Q: The target is a carrier domain-containing protein from Actinomycetes: MSAFDRLADLVSRVAEVPLETITPNSNLEQLDIDSLALVELSLRVNSDFGITVEDGDIQASDTVGSIAQFIDSKLPADLTQGASLPQ

The starting binder is a nanobody: QVQLVESGGGLVQAGGSLRLSCAASGFTSSRNYMHWYRQAPGKEREWVAAISSDGSSTHYADSVKGRFTISRDNAKNTVYLQMNSLKPEDTAVYYCNVEEEVTYYNWDEYWGQGTQVTVSS

The predicted pose of the binder on its target:
């Protein structure tokens, strides 16, 4: 399951919206995620992906797609061994 | 059934320090998030700090950032709030809150009864 797919599940639960309404271009502010909900999302991203999320790493102006890219950038490279990313 | 008991409150002079504890029991899941909230007389309850299940991610309200530190000891199922440089406006009842994953789609929320912190000028 991709980082986007797992993130969309979390956003759906935190924002209480149907999963199918979430796209890579969905903006957290447009989904009515307020500052406390943003903290809840950050806590769940930490637990689900095993990455540290600090204050400001995820902002209401971010899209679900951009947050997925942030998550990918924080994942250990050795856990993604076999990825064919150009260097 | 999750039970939360806060302790460590008391009366302290401005500029002083206190350490609050929240002892938790009855968890059925390792995925739980713990928070501190506070409520001053005549005001709405406000969120103060949060900590992830493994303790690696912490978050703070702007009003306490740099002065308060949340931590947890999962061997003891206890969360701490170290409060430094206390101000009279920190006077409140402090509540421990836990969110526990029951199923993938269902999280339960539990509250303690609170501990009073009073900061005199």
């Amino acid at each position: 399951m991709s980082a986007f797919d797992r993130l969309a599940d979390l956003v759906s639960r935190v924002a209480e919206v149907p999963l199918e309404t979430i796209t890579p271009n969905s903006n957290l502010e447009q989904l009515d995620i307020d500052s406390l909900a943003l903290v809840e999302l950050s806590l769940r991203v930490n637990s689900d992906f095993g990455i540290t999320v600090e204050d400001g790493d995820i902002q209401a102006s971010d899209t679900v797609g951009s947050i997925a890219q942030f998550i990918d950038s924080k994942l250990p490279a050795d856990l993604t061994q076999g990825a064919s990313l150009p260097q | 059934q999750v039970q939360l008991v806060e302790s460590g409150g008391g009366l302290v002079q401005a500029g002083g320090s206190l350490r609050l504890s929240c002892a938790a029991s009855g968890f059925t899941s390792s995925r739980n998030y713990m928070h501190w909230y506070r409520q001053a007389p005549g005001k709405e309850r406000e969120w103060v700090a949060a900590i992830s299940s493994d303790g690696s991610s912490t978050h703070y309200a702007d009003s306490v950032k740099g002065r308060f530190t949340i931590s947890r000891d999962n061997a003891k199922n206890t969360v701490y709030l170290q409060m430094n440089s206390l101000k009279p406006e920190d006077t409140a009842v402090y509540y421990c809150n836990v969110e526990e994953e029951v199923t993938y789609y269902n999280w339960d929320e539990y509250w303690g009864q609170g501990t009073q912190v009073t900061v005199s000028s």

How does it sit?

A: Numbered sequentially along each chain, its CDR1 meets target Glu40 to Asp48, a helical stretch. CDR2 reaches target Asn46 and the loop around Val53, CDR3 touches target Asp9, Arg13 and Arg44, and framework Trp47 covers target Leu36 and Val39. All structures and outcomes here are computed, not measured.

Q: Binder Arg31 forms a salt bridge with target Asp48, and binder Asp54 grazes target Asn46. How should R31S with D54K rank against the start?

A: Below it in predicted binding, so the start remains the working design. The mutant has no reliable pose. Losing the salt bridge may matter, but neither substitution is isolated.

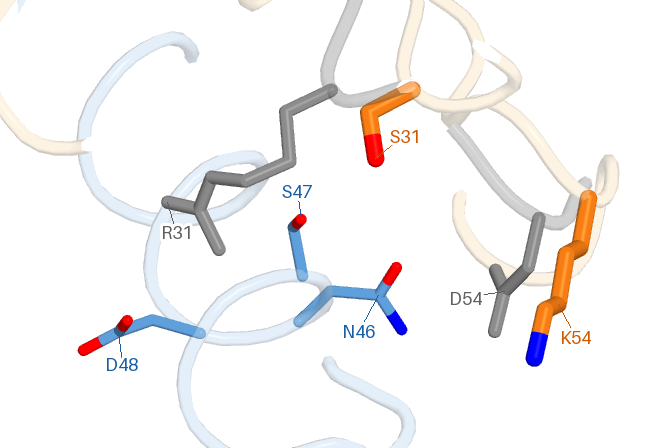
R31S and D54K near target Asn46, Ser47 and Asp48, with old side chains gray, new ones orange and target residues blue. These views use one predicted model apiece and draw its polar contacts as dashes; the discussion ignores those that don't recur across predictions.

Q: Binder Tyr33 lies against target Leu43, Arg44 and Ser47, and binder Tyr105 against target Arg13. If I introduce Y33H and Y105W, does binding go down?

A: No, predicted binding rises, and both carry forward. His33 hydrogen-bonds to target Glu40 instead of Ser47, while the larger Trp105 also reaches target Leu10 and Asp48. Either could be responsible.

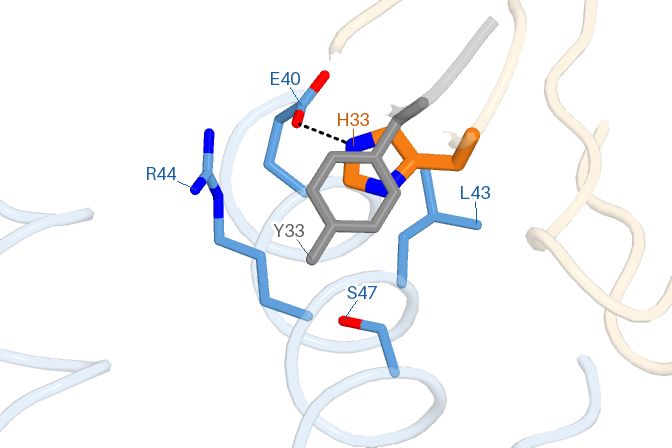
Y33H beside target Glu40, Leu43, Arg44 and Ser47.

Q: In CDR2, Ser57 hydrogen-bonds to target Asn46 and the Val53 backbone. How does S57R affect recognition?

A: Predicted recognition suffers badly, so serine stays. No dependable pose emerges; arginine may be too long for this close-fitting polar site.

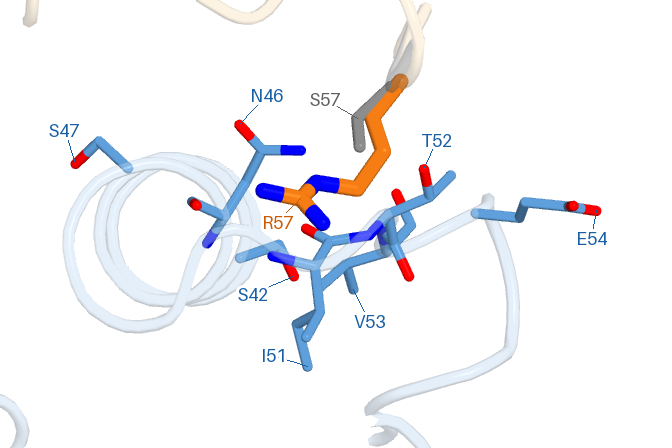
S57R laid onto the earlier pose, near target Asn46, Thr52 and Val53.

Q: Binder Arg31 bonds to the target's Ser47 backbone as well as Asp48. Where does R31Q rank?

A: About level with the working design in predicted binding, and it is not kept. Gln31 only brushes target Ser47, suggesting the salt bridge is dispensable, though one gained between binder Lys65 and target Asp55 may compensate.

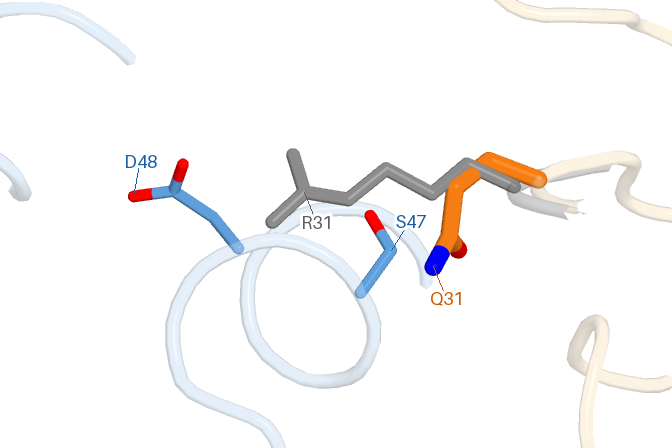
R31Q beside target Ser47 and Asp48.

Q: Binder Ala50 rests on target Leu43, while binder Tyr104 has no stable partner. Do A50E and Y104H lower binding?

A: Yes, predicted binding drops sharply, and both are discarded. The mutant cannot be placed reliably. A charge against leucine is plausibly costly, but Y104H could contribute.

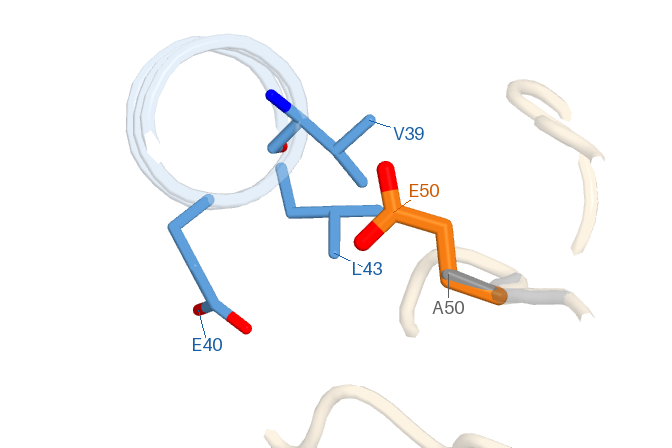
A50E laid onto the earlier pose, near target Val39, Glu40 and Leu43.

Q: Binder Arg31 holds target Ser47 and Asp48, and CDR3's Trp107 lies on target Arg44 and Ser47. What do R31Y and W107Q do to recognition?

A: It is predicted to suffer greatly, and neither stays. With no trustworthy pose, losing tryptophan's broad packing surface is only a possible cause.

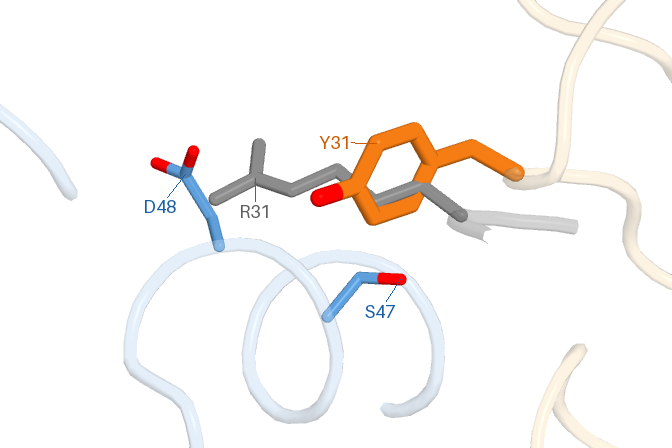
R31Y beside target Ser47 and Asp48.

Q: Binder Arg31 still has those partners, and binder Trp105 touches target Leu10, Arg13 and Asp48. How does R31K with W105Y rank?

A: Higher in predicted binding, making it the working design. Lys31 leans on target Ser47 without a salt bridge, and the restored Tyr105 covers target Asp9, Leu10 and Arg13. These contacts do not clearly explain the gain.

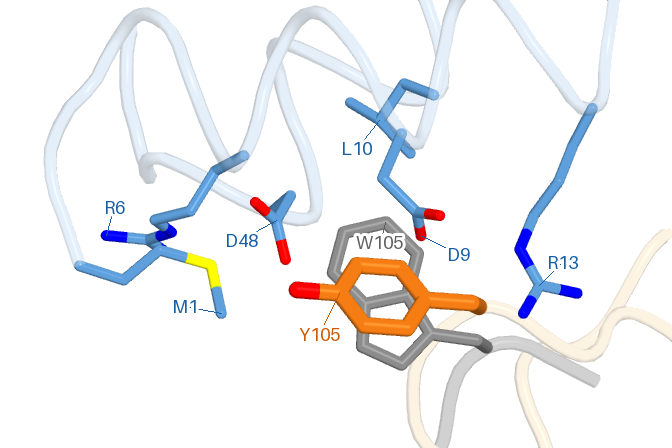
W105Y among target Asp9, Leu10, Arg13 and Asp48.

Q: Binder Ser57 bonds to target Asn46 and Val53, while binder Tyr104 skims target Arg13. Does binding fall with S57P and Y104S?

A: Yes, steeply in the prediction, so neither is retained. Ser104 gains a hydrogen bond to target Asp48, but Pro57 merely rests on target Val53. Proline has no hydroxyl or backbone NH to donate, which may explain the loss.

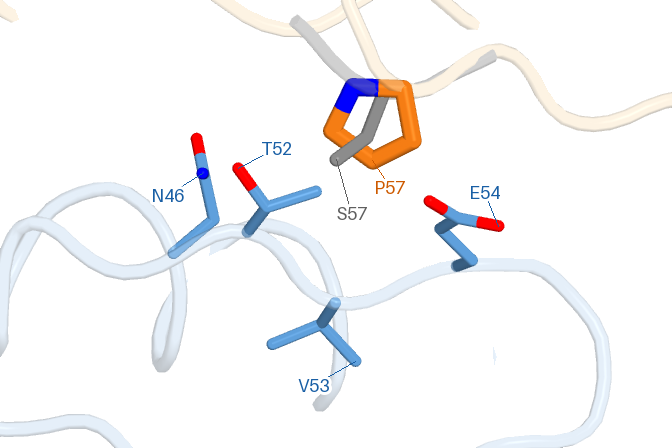
S57P beside target Asn46, Thr52 and Val53.

Q: In CDR3, Glu99 pairs with target Arg44 but sits near the like-charged target Glu40. What is the effect of E99D?

A: Predicted recognition looks essentially the same, and glutamate stays. The shorter Asp99 loses the salt bridge and remains near target Glu40. Binder Glu101 no longer sits close to target Asp48, perhaps offsetting that loss.

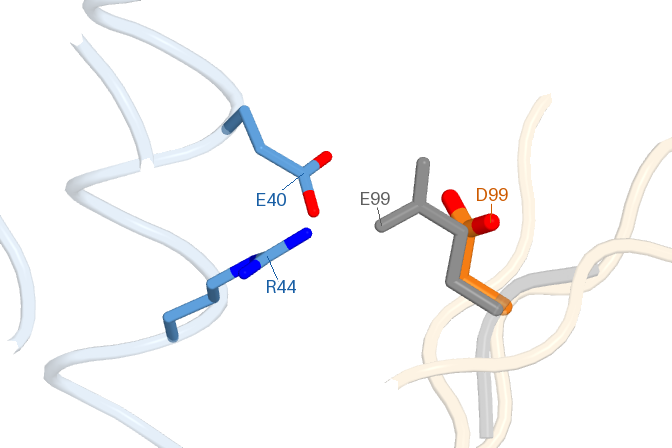
E99D beside target Glu40 and Arg44.

Q: Binder Tyr105 covers target Asp9, Leu10 and Arg13. Where does Y105H rank?

A: Above the working design in predicted binding, and it carries forward. His105 keeps those contacts and its backbone bond to target Arg13, reaches target Arg6, and hydrogen-bonds to target Asp9 and Asp48. Its compact ring, with two nitrogens, seems suited to bridging the acids.

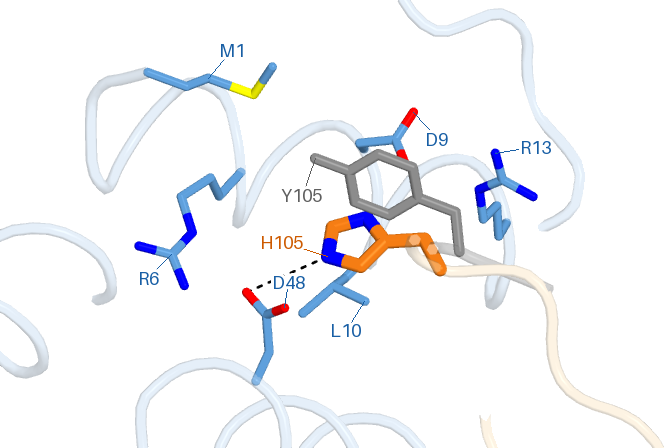
Y105H among target Arg6, Asp9, Leu10, Arg13 and Asp48.

Q: Binder Ser57 still bonds to target Asn46 and Val53. On this background, does S57R reduce binding?

A: Yes, computed binding falls heavily, and serine remains. Arg57 keeps the target Val53 bond and gains a salt bridge to target Asp55, but loses target Asn46. Binder Ala50, Ser52 and Ser56 also lose contacts, suggesting that its bulk displaces CDR2.

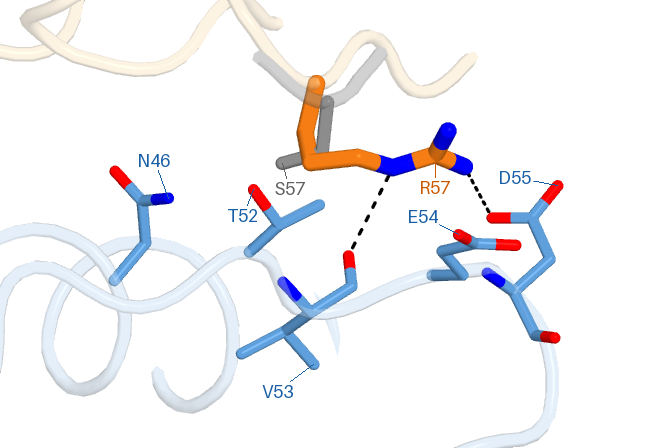
S57R beside target Asn46, Val53 and Asp55.

Q: Binder Ile51 scarcely meets target Leu43, and binder His105 bridges target Asp9 and Asp48. How do I51V and H105R affect recognition?

A: It suffers in the prediction, so both are dropped. Val51 remains peripheral. Arg105 forms salt bridges with both acids but brings positive charge near target Arg13, which may outweigh them.

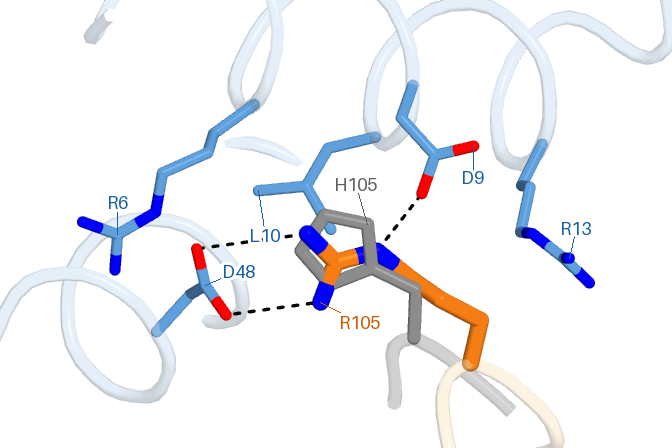
H105R among target Asp9, Arg13 and Asp48.

Q: Binder His35 hydrogen-bonds to target Glu40, and binder Ser56 to target Asn46 and Thr52. How does H35R with S56G rank?

A: Far lower in predicted binding, leaving the working design unchanged. Arg35 makes a salt bridge with target Glu40, while Gly56 loses both hydrogen bonds. The missing hydroxyl or arginine's bulk could be responsible.

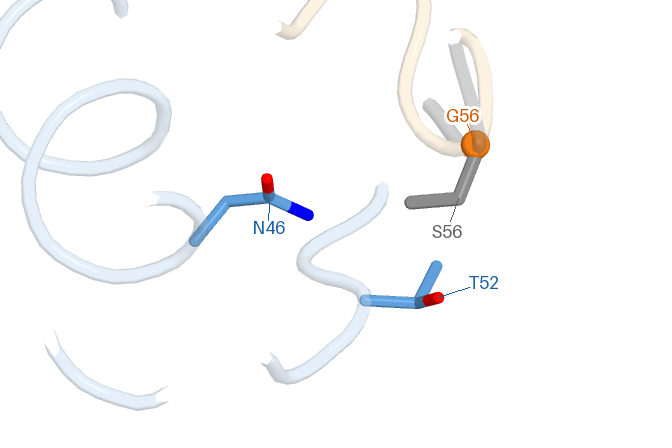
S56G beside target Asn46 and Thr52.

Q: Binder Ser57 holds target Asn46 and Val53, while binder Tyr104 brushes several target residues, including Arg6 and Arg13. Do S57D and Y104K weaken binding?

A: Yes, modelled binding drops, and neither is adopted. Asp57 preserves both hydrogen bonds, and Lys104 finds no lasting partner. Packing is lost elsewhere, on target Leu43 and Asp48, so either substitution may shift the fit.

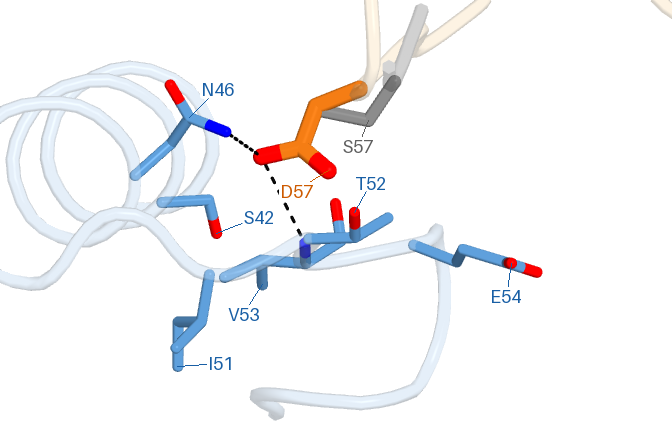
S57D beside target Asn46, Thr52 and Val53.

Q: Binder Glu101 sits near the like-charged target Asp48, and binder Tyr104 has only those glancing contacts. What happens to recognition with E101K and Y104Q?

A: It is predicted to deteriorate severely, so both are set aside. Reversing the charge looks helpful on paper, but there is no reliable pose to explain the result.

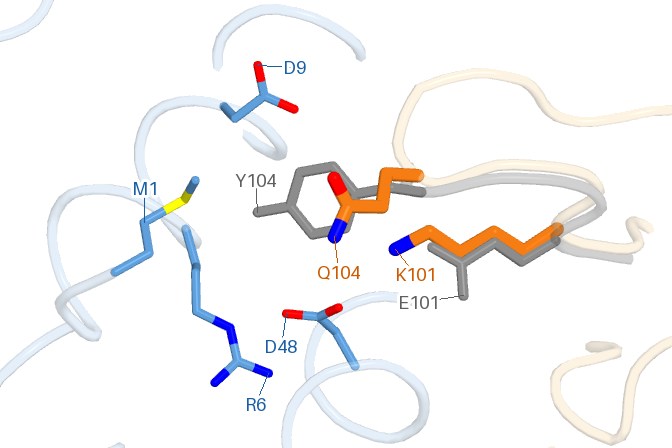
Y104Q and E101K laid onto the earlier pose, near target Met1, Arg6, Asp9 and Asp48.

Q: In CDR2, Ser52 nestles against target Asn46. Where does S52F rank?

A: Far below the working design in predicted binding, so serine stays. Phe52 touches target Asn46 and Ser47, but binder His33 and His35 both lose their bonds to target Glu40. The large ring probably wedges the surfaces apart.

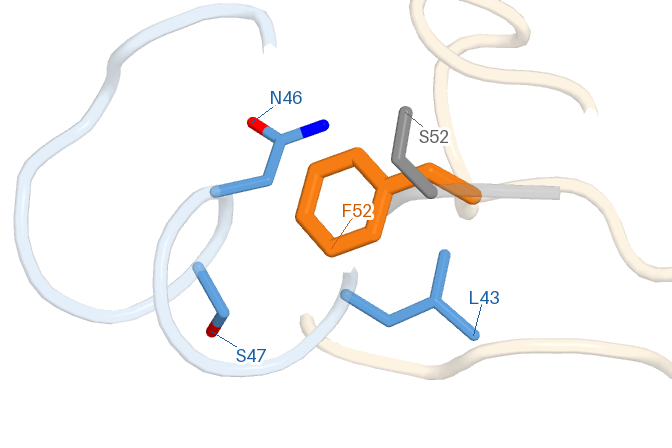
S52F beside target Leu43, Asn46 and Ser47.

Q: Which design comes out best overall?

A: The one carrying R31K, Y33H and Y105H: QVQLVESGGGLVQAGGSLRLSCAASGFTSSKNHMHWYRQAPGKEREWVAAISSDGSSTHYADSVKGRFTISRDNAKNTVYLQMNSLKPEDTAVYYCNVEEEVTYHNWDEYWGQGTQVTVSS

It is predicted to bind far better than the start, with moderate confidence in the modelled interface.

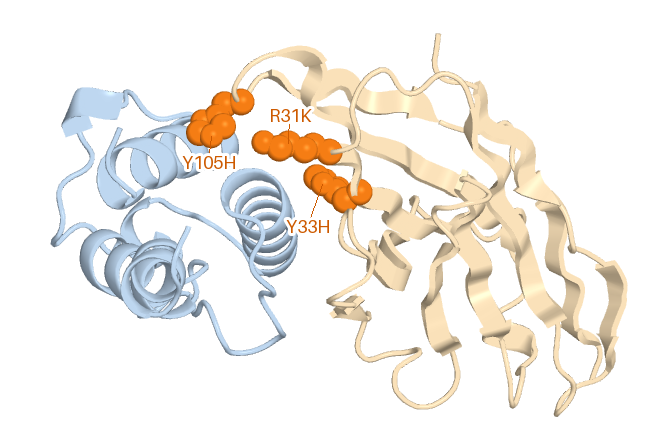
The final complex, with the target pale blue, the binder pale orange and side chains that differ from the start as orange spheres.

Q: What does this target want from a binder?

A: The predictions favor compact hydrogen-bonding side chains. The clearest cases are binder His105, bridging target Asp9 and Asp48, and binder Ser57, holding target Asn46 and the Val53 backbone. Small Ser52 also suits CDR2. The favored design has binder Ser56 on target Asn46 and Thr52, and binder His33 and His35 on target Glu40, though no mutant isolates these. For packing, it keeps binder Trp47, Ala50 and His59 over the target's Leu36, Val39 and Leu43 patch, and binder Trp107 on target Arg44 and Ser47. Binder position 31 appears not to need a salt bridge.

The predictions disfavor bulk at binder positions 52 and 57. Less certainly, they argue against burying charge by target Leu43 or placing positive charge beside target Arg13. A new salt bridge is not enough to improve predicted binding when the surrounding contacts give way.